Fitting an antibody to a helix and tail of a phage assembly protein

How can one binding surface suit acidic side chains, a greasy patch and an exposed stretch of backbone? That is the problem posed by this site on a Caudovirales tail fiber assembly protein from Providencia. A helical face runs from acidic to hydrophobic to basic, and beside it lies a loop that forms the tail of the chain. A binder has to cover the nonpolar parts without stranding the polar groups around them.

The target sequence: MNYFKHKESGKVFAYDDDQLELAGDNTDLVPMTKKEIEIHLNPPVSKEQHIAEAEQKKQFLLDEAERHIAILERKVRLEMATDDEKDLLTAWEIYSVKTADADTSKAPDIDWGVKPE

The starting binder, an antibody Fv: VH: DVQLQESGPSLVKPSQTLSLTCSVTGDSVRIPGSSWIRKFPGNRLEYMGYVLSDGDTDYNPSLKSRISITRDTSKNQYYLDLNSVTTEDTATYYCANTLFKYWGQGTLVTVSA VL: DIVLTQSPATLSVTPGNSVSLSCRASQSVLLFLHWYQQKSHESPRLLIKFGKKLVSGIPSRFSGSGSGTDFTLSINSVETEDFGMYFCQQLLSNPITFGGGTKLEIK

Modelled complex:
């Protein structure tokens, strides 16, 4: 597969080896560099896709935090929690607040914080 | 109670890999993970990274190209490998749990030719 | 990285007097800030967790206050065993960071 771009529009054209004469007939086409071909085949992730991925991650992290909080809160209410479990509950609660407050419009530059264990 | 103890060489040559072990013992021997911290001459503390009980790791970005933290849950041990050390890696190395409540005694590692 | 700025760097005090140590974060750490004491040749000792919660076994002359970006460790009626280094630590954002420390020394 041989890649060319239109010198004015930047539109990309791909020709099989047996079709190369068609590229040569069009004087507005220039050969793409190896770097340009790589970018064309592997385009950068869009801002919109970064935001969508961040929204999905935010929801996943919030759901995970809520599962931990629910069990730990129950242990505390039943007076079964150790001091370490009370500390872990506090850590998950703080993490949940940080995650809920994350601004996904700043994706991909989002600080998701340190997940408690 | 839970005890953590660092072990490994006290002297490492530049360009080599620094390898340390954190051993966890005590009545409640299962902790949810381990963190590594180092203290440089001059009292500066630096968080290096952690490994969780499920194997998830997180590393200080300043060390990410050189650091590996692993675990062996059957032995209650956690391992620190720091590659390509220089004299600037001379420090006292501590392991701790992930909420930094339980700390080892620390081990001084000197990087010298 | 969240920078924790501790002040003063050195604090000289006569035993029996009270002191306050400051830790300021470059951005909010909510309540996820811990205070440690470290004496020569010892591991850090956790004093205060989550900004203000006194650790079991720590003398009640130690207390913590603050939230967000401004935190204070107070020692009421300093005793001779209290001299040493004090560090704050934030655990909210990666990387976890420590303050530069305050040295508490005898006047």
């Amino acid at each position: 597969m041989n890649y060319f771009k239109h010198k004015e529009s930047g539109k990309v054209f791909a020709y099989d080896d047996d079709q190369l004469e068609l590229a040569g007939d069009n004087t507005d086409l220039v050969p793409m560099t190896k770097k340009e071909i790589e970018i064309h085949l592997n385009p950068p992730v869009s801002k919109e896709q970064h935001i969508a991925e961040a929204e999905q991650k935010k929801q996943f992290l919030l759901d995970e935090a809520e599962r931990h909080i629910a069990i730990l809160e129950r242990k505390v209410r039943l007076e079964m929690a150790t001091d370490d479990e009370k500390d872990l509950l506090t850590a998950w609660e703080i993490y949940s607040v940080k995650t809920a407050d994350a601004d996904t419009s700043k994706a991909p530059d989002i600080d998701w914080g340190v997940k408690p264990e | 109670d839970v005890q953590l103890q660092e072990s490994g060489p006290s002297l490492v040559k530049p360009s080599q890999t620094l390898s340390l072990t954190c051993s966890v013992t005590g009545d409640s021997v299962r902790i949810p993970g381990s963190s590594w911290i180092r203290k440089f001459p001059g009292n500066r503390l630096e968080y290096m990274g952690y490994v969780l009980s499920d194997g998830d790791t997180d590393y200080n970005p300043s060390l990410k190209s050189r650091i590996s933290i692993t675990r062996d849950t059957s032995k209650n041990q956690y391992y620190l490998d720091l590659n390509s050390v220089t004299t600037e890696d001379t420090a006292t190395y501590y392991c701790a749990n992930t909420l930094f409540k339980y700390w080892g005694q620390g081990t001084l590692v000197t990087v010298s030719a | 990285d969240i920078v924790l700025t501790q002040s003063p760097a050195t604090l000289s005090v006569t035993p029996g007097n009270s002191v306050s140590l400051s830790c300021r974060a470059s951005q909010s750490v909510l309540l996820f800030l811990h205070w440690y004491q470290q004496k020569s040749h010892e591991s850090p000792r956790l004093l205060i967790k989550f900004g203000k919660k006194l650790v079991s076994g720590i003398p009640s002359r130690f207390s913590g206050s603050g939230s967000g970006t401004d935190f204070t460790l107070s020692i009421n009626s300093v005793e001779t065993e209290d001299f040493g280094m004090y560090f704050c630590q934030q655990l909210l954002s990666n990387p976890i960071t420590f303050g530069g420390g305050t040295k508490l020394e005898i006047k």

All structures and outcomes here are computed predictions of the interface, and none is a measurement. H: and L: mark the binder's heavy and light chains, and residues without a prefix belong to the target. Numbering is sequential along each chain, with no antibody scheme applied. Each variant is compared with the reference, the best design so far, which is initially the starting Fv.

What happens with L:S93Q, in CDR-L3? Result: predicted binding is greatly reduced. The serine hydrogen-bonds to the target's K98 and D111, linking helix and tail. With glutamine, the model cannot place the antibody reliably. Glutamine can also hydrogen-bond, but its longer side chain may overshoot partners that a short hydroxyl reaches.

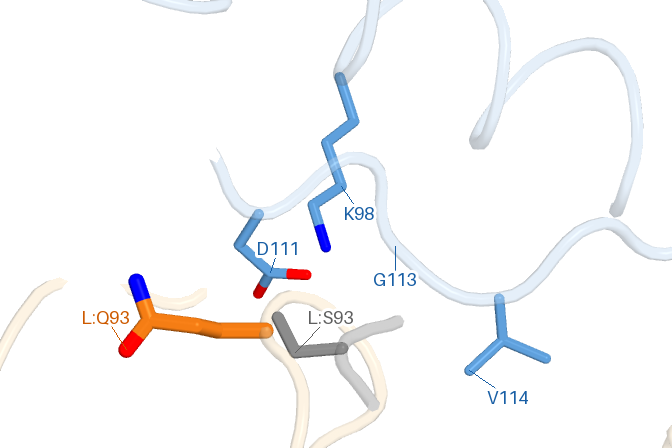
L:S93Q near the target's K98, D111, G113 and V114, with the old side chain in gray, the new one in orange and target residues in blue. Throughout, dashed lines are the polar contacts of just the one model drawn; some don't hold up in repeat predictions, and the text doesn't count them.

How does L:F32I fare in CDR-L1? Result: this variant is far less likely to bind, by the model. The phenylalanine rests against A91 and I94 on the helix, while isoleucine yields no dependable binding arrangement. Both are hydrophobic, so shape is a plausible cause: isoleucine branches right beside the backbone and may fit poorly here.

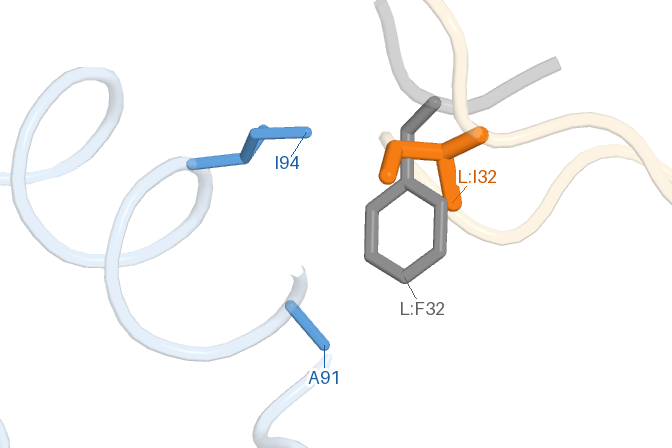
L:F32I beside the target's A91 and I94.

What about L:L92I, in CDR-L3? Result: predicted binding is essentially unchanged. Either isomer lies against K98 and makes a backbone-to-backbone hydrogen bond with V114. That bond needs no particular side chain, and the hydrocarbon stem of the lysine seems to accept both shapes.

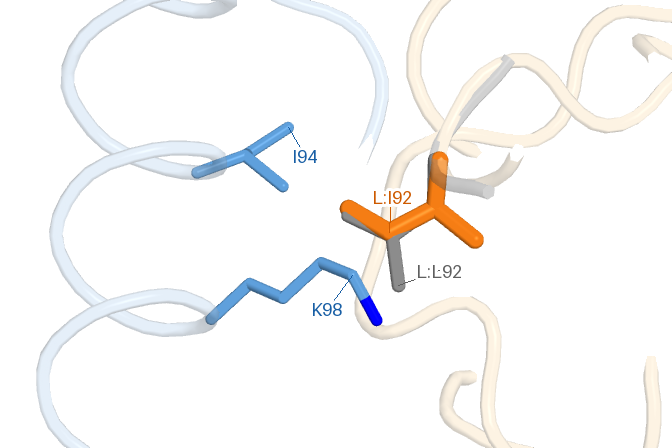
L:L92I with the target's I94 and K98.

Does L:N94H, in the same loop, make a difference? Result: the model rates binding about the same. Asparagine only grazes D111, G113 and V114, and histidine likewise brushes D111 and V114. Elsewhere, H:L99 loses its contact with D87. One loosely engaged polar residue has replaced another, and the reference stays.

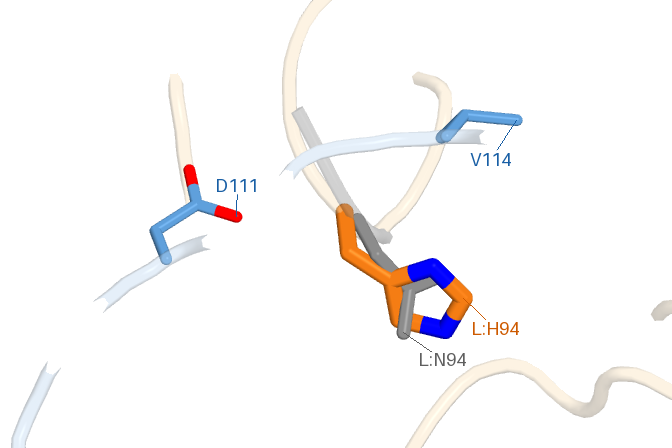
L:N94H next to the target's D111 and V114.

What does L:L30E do in CDR-L1? Result: predicted binding drops sharply. Leucine covers I94, V97 and K98, and with glutamate the model finds no convincing complex. The nearby lysine might look like a partner for an acid, but this spot is largely nonpolar. Burying a carboxylate against I94 and V97 probably costs more than any salt bridge could repay.

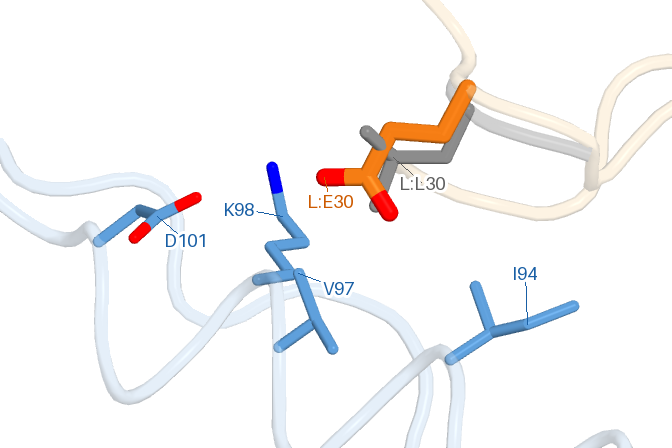
L:L30E, laid onto the earlier design's pose, with the target's I94, V97, K98 and D101.

What follows from H:Y102M, in CDR-H3? Result: the variant is about as likely to bind, by the model. Tyrosine touches D84 and hydrogen-bonds to it, whereas methionine keeps no consistent contact. H:L99 shifts from D87 to D84, H:K101 adds a salt bridge with D87, and H:Y50 comes off V114. These rearrangements may offset one another, leaving the tyrosine dispensable.

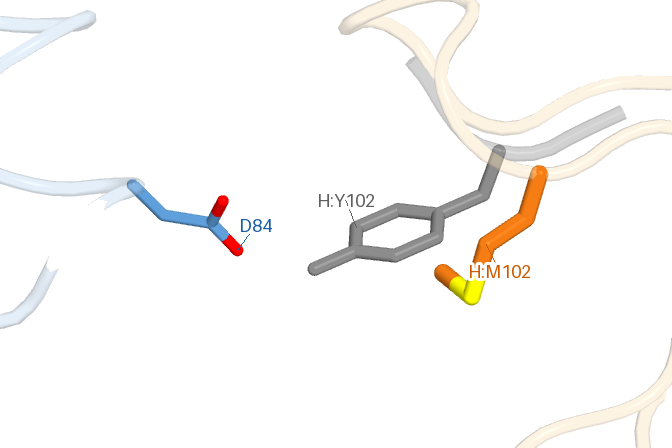
H:Y102M near the target's D84.

How does the model respond to H:G33K, in CDR-H1? Result: predicted binding is greatly improved, and this variant becomes the reference. Glycine offered a backbone hydrogen bond to E117. Lysine instead reaches the backbone of K115, where a carbonyl oxygen is a natural partner for its amino group. H:L99 also gains contact with A91, while H:Y50 leaves V114 and L:L30 leaves V97. The gain plausibly comes from a better hold on the tail. Although E117 is close, no salt bridge from the new lysine appears.

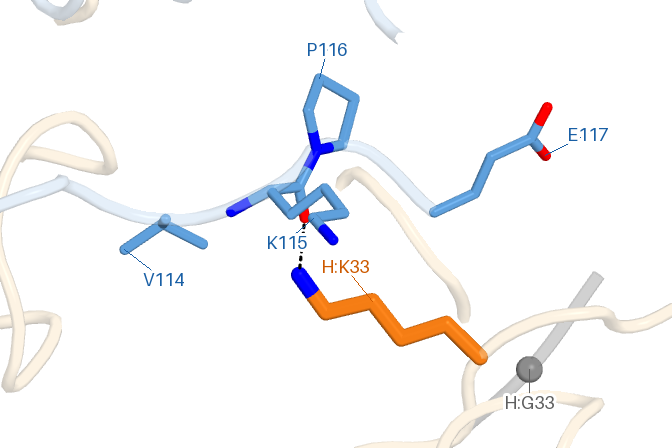
H:G33K alongside the target's V114, K115, P116 and E117.

What is the effect of H:T98R, in CDR-H3? Result: predicted binding holds about level. Threonine just skims P116 and E117. Arginine forms a salt bridge with D84, and H:L99 picks up P116. The charges match, but an exposed ion pair often earns little because both partners must give up water, which may be the case here. The threonine stays.

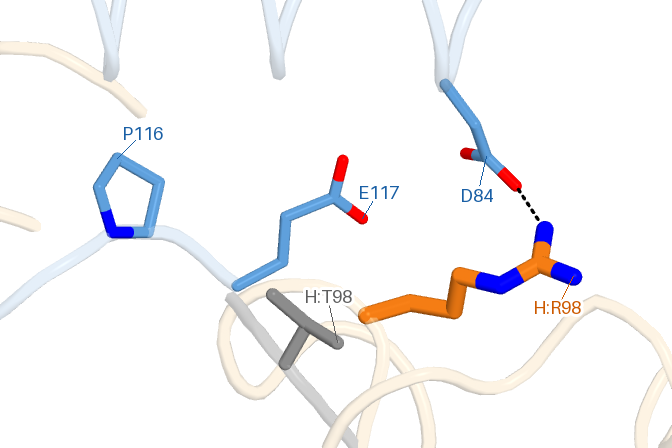
H:T98R with the target's D84, P116 and E117.

Where does L:F32A, in CDR-L1, lead? Result: the variant is more likely to bind, by the model, and takes over as the reference with H:G33K retained. The ring's packing on A91 and I94 gives way to a faint touch on I94, and L:L30 regains V97. A small residue may let its neighbor settle against the helix. Evidently the ring is not required, and the earlier isoleucine result may reflect awkward branching, though that edit was made before H:G33K.

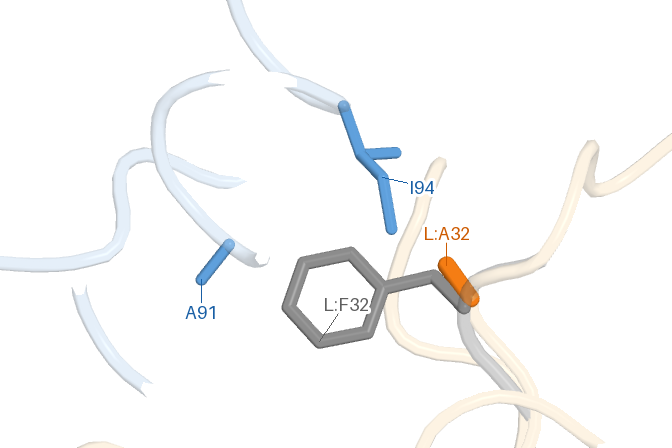
L:F32A beside the target's A91 and I94.

Does H:P32G, in CDR-H1, change anything? Result: there is no real change in predicted binding. Proline lies against E117, and glycine makes no lasting contact. Meanwhile H:K33 gains contact with P116 and H:L52 with K115, so neighbors may make up the loss. The reference keeps its proline.

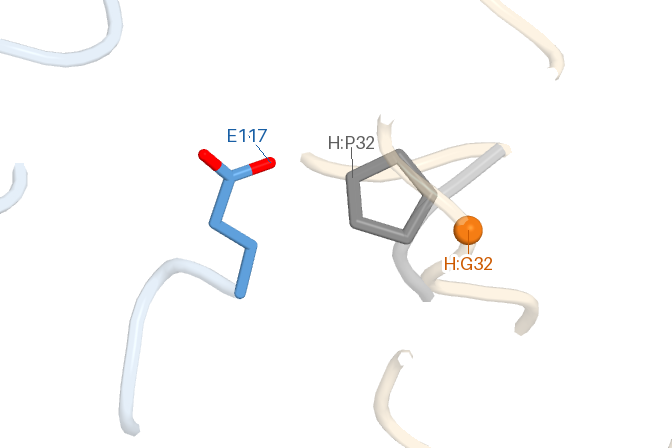
H:P32G near the target's E117.

And H:S34G, in the same loop? Result: predicted binding is reduced. Neither serine nor glycine steadily touches the target, so the effect appears indirect. H:P32 loses E117, H:K33 loses its hydrogen bond to the K115 backbone, and H:L99 loses D87, while H:S53 gains a hydrogen bond to E117. Serine may help hold the loop in the shape that presents the lysine, a shape that flexible glycine could loosen.

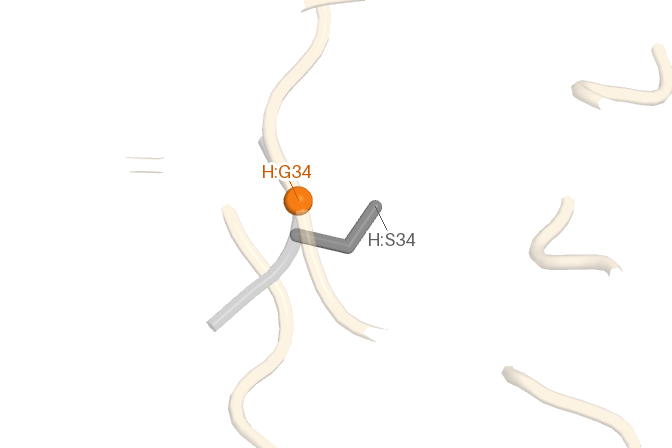
H:S34G, with no target residue close enough to be drawn.

What comes of L:F50Q, in CDR-L2? Result: the model finds this variant less likely to bind. Phenylalanine spreads across D87, T90, A91 and I94. Glutamine still meets T90 and hydrogen-bonds to the D87 backbone, but it gives up A91 and I94, and H:L99 also loses A91. The new polar bond seems a poor trade for broad coverage of the helix.

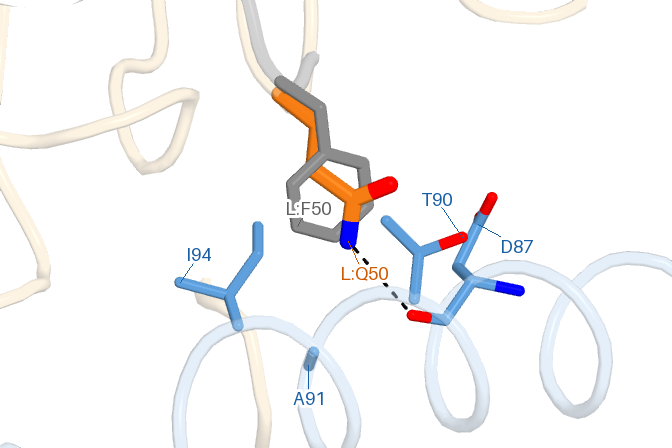
L:F50Q with the target's D87, T90, A91 and I94.

How does H:T98R behave now that the reference includes L:F32A? Result: predicted binding again stays about the same. Threonine brushes P116, and arginine this time only grazes D84, with H:L99 once more gaining P116. The salt bridge does not recur, which suggests it was never a firm anchor.

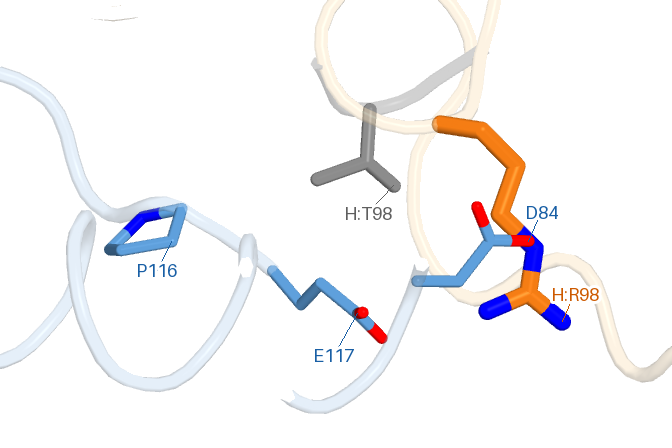
H:T98R near the target's D84, P116 and E117.

What happens with L:N94L, in CDR-L3? Result: the likelihood of binding hardly moves, by the model. In the current reference, asparagine is more engaged than before: its backbone hydrogen-bonds to D111, and it also bonds to the G113 backbone and rests on V114. Leucine keeps only the V114 contact. The contacts do not explain why losing those bonds costs so little, but as with histidine, the position proves tolerant.

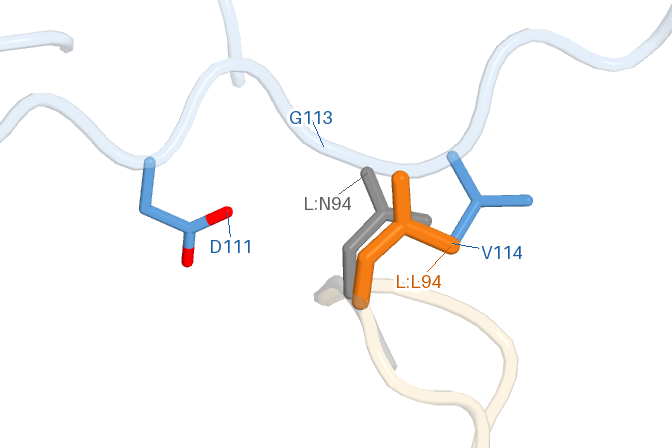
L:N94L next to the target's D111, G113 and V114.

What does H:D54S do in CDR-H2? Result: predicted binding is effectively unaltered. Neither aspartate nor serine stays in contact with the target, so removing this charge probably matters little to the interface. The reference stands.

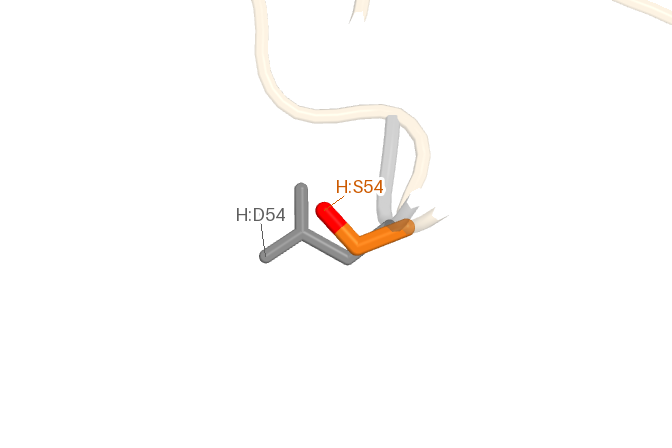
H:D54S, with no target residue near enough to be shown.

The best design overall carries H:G33K and L:F32A. Its predicted binding is greatly improved over the start, and the model is confident of its interface.

The final sequence: VH: DVQLQESGPSLVKPSQTLSLTCSVTGDSVRIPKSSWIRKFPGNRLEYMGYVLSDGDTDYNPSLKSRISITRDTSKNQYYLDLNSVTTEDTATYYCANTLFKYWGQGTLVTVSA VL: DIVLTQSPATLSVTPGNSVSLSCRASQSVLLALHWYQQKSHESPRLLIKFGKKLVSGIPSRFSGSGSGTDFTLSINSVETEDFGMYFCQQLLSNPITFGGGTKLEIK

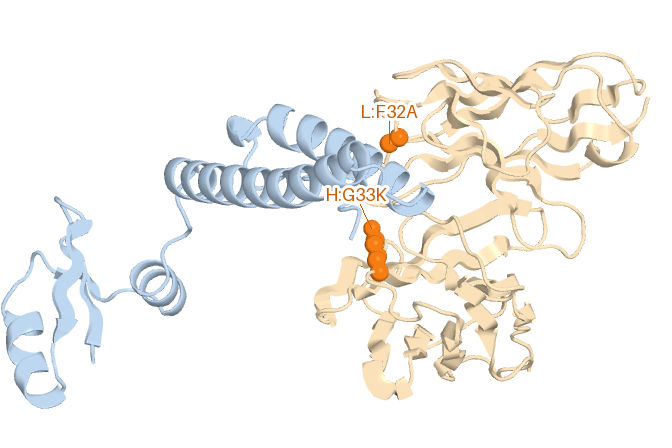
The whole final complex, with the target in pale blue, the binder in pale orange and the side chains that differ from the start as orange spheres.

So what does this target want? On the helix, the predictions favor nonpolar cover: leucine at L:30 over I94 and V97, and a broad ring at L:50 across D87, T90, A91 and I94, with a small alanine at L:32. H:L99 adds packing on D87, L88 and A91, and H:K101 and L:K49 pair with the acidic D84 and D87, although none of these binder positions was edited.

Along the tail, the predictions favor hydrogen bonds with the right reach: lysine at H:33 to the K115 backbone, apparently supported by serine at H:34, and a short serine at L:93 to D111. L:92 pairs with the V114 backbone and accepts leucine or isoleucine.

They argue against an acid at L:30, isoleucine at L:32, glutamine at L:50 or L:93, and glycine at H:34. The substitutions tried at L:94, H:32, H:54, H:98 and H:102 make little predicted difference, even when they add a salt bridge or remove a hydrogen bond.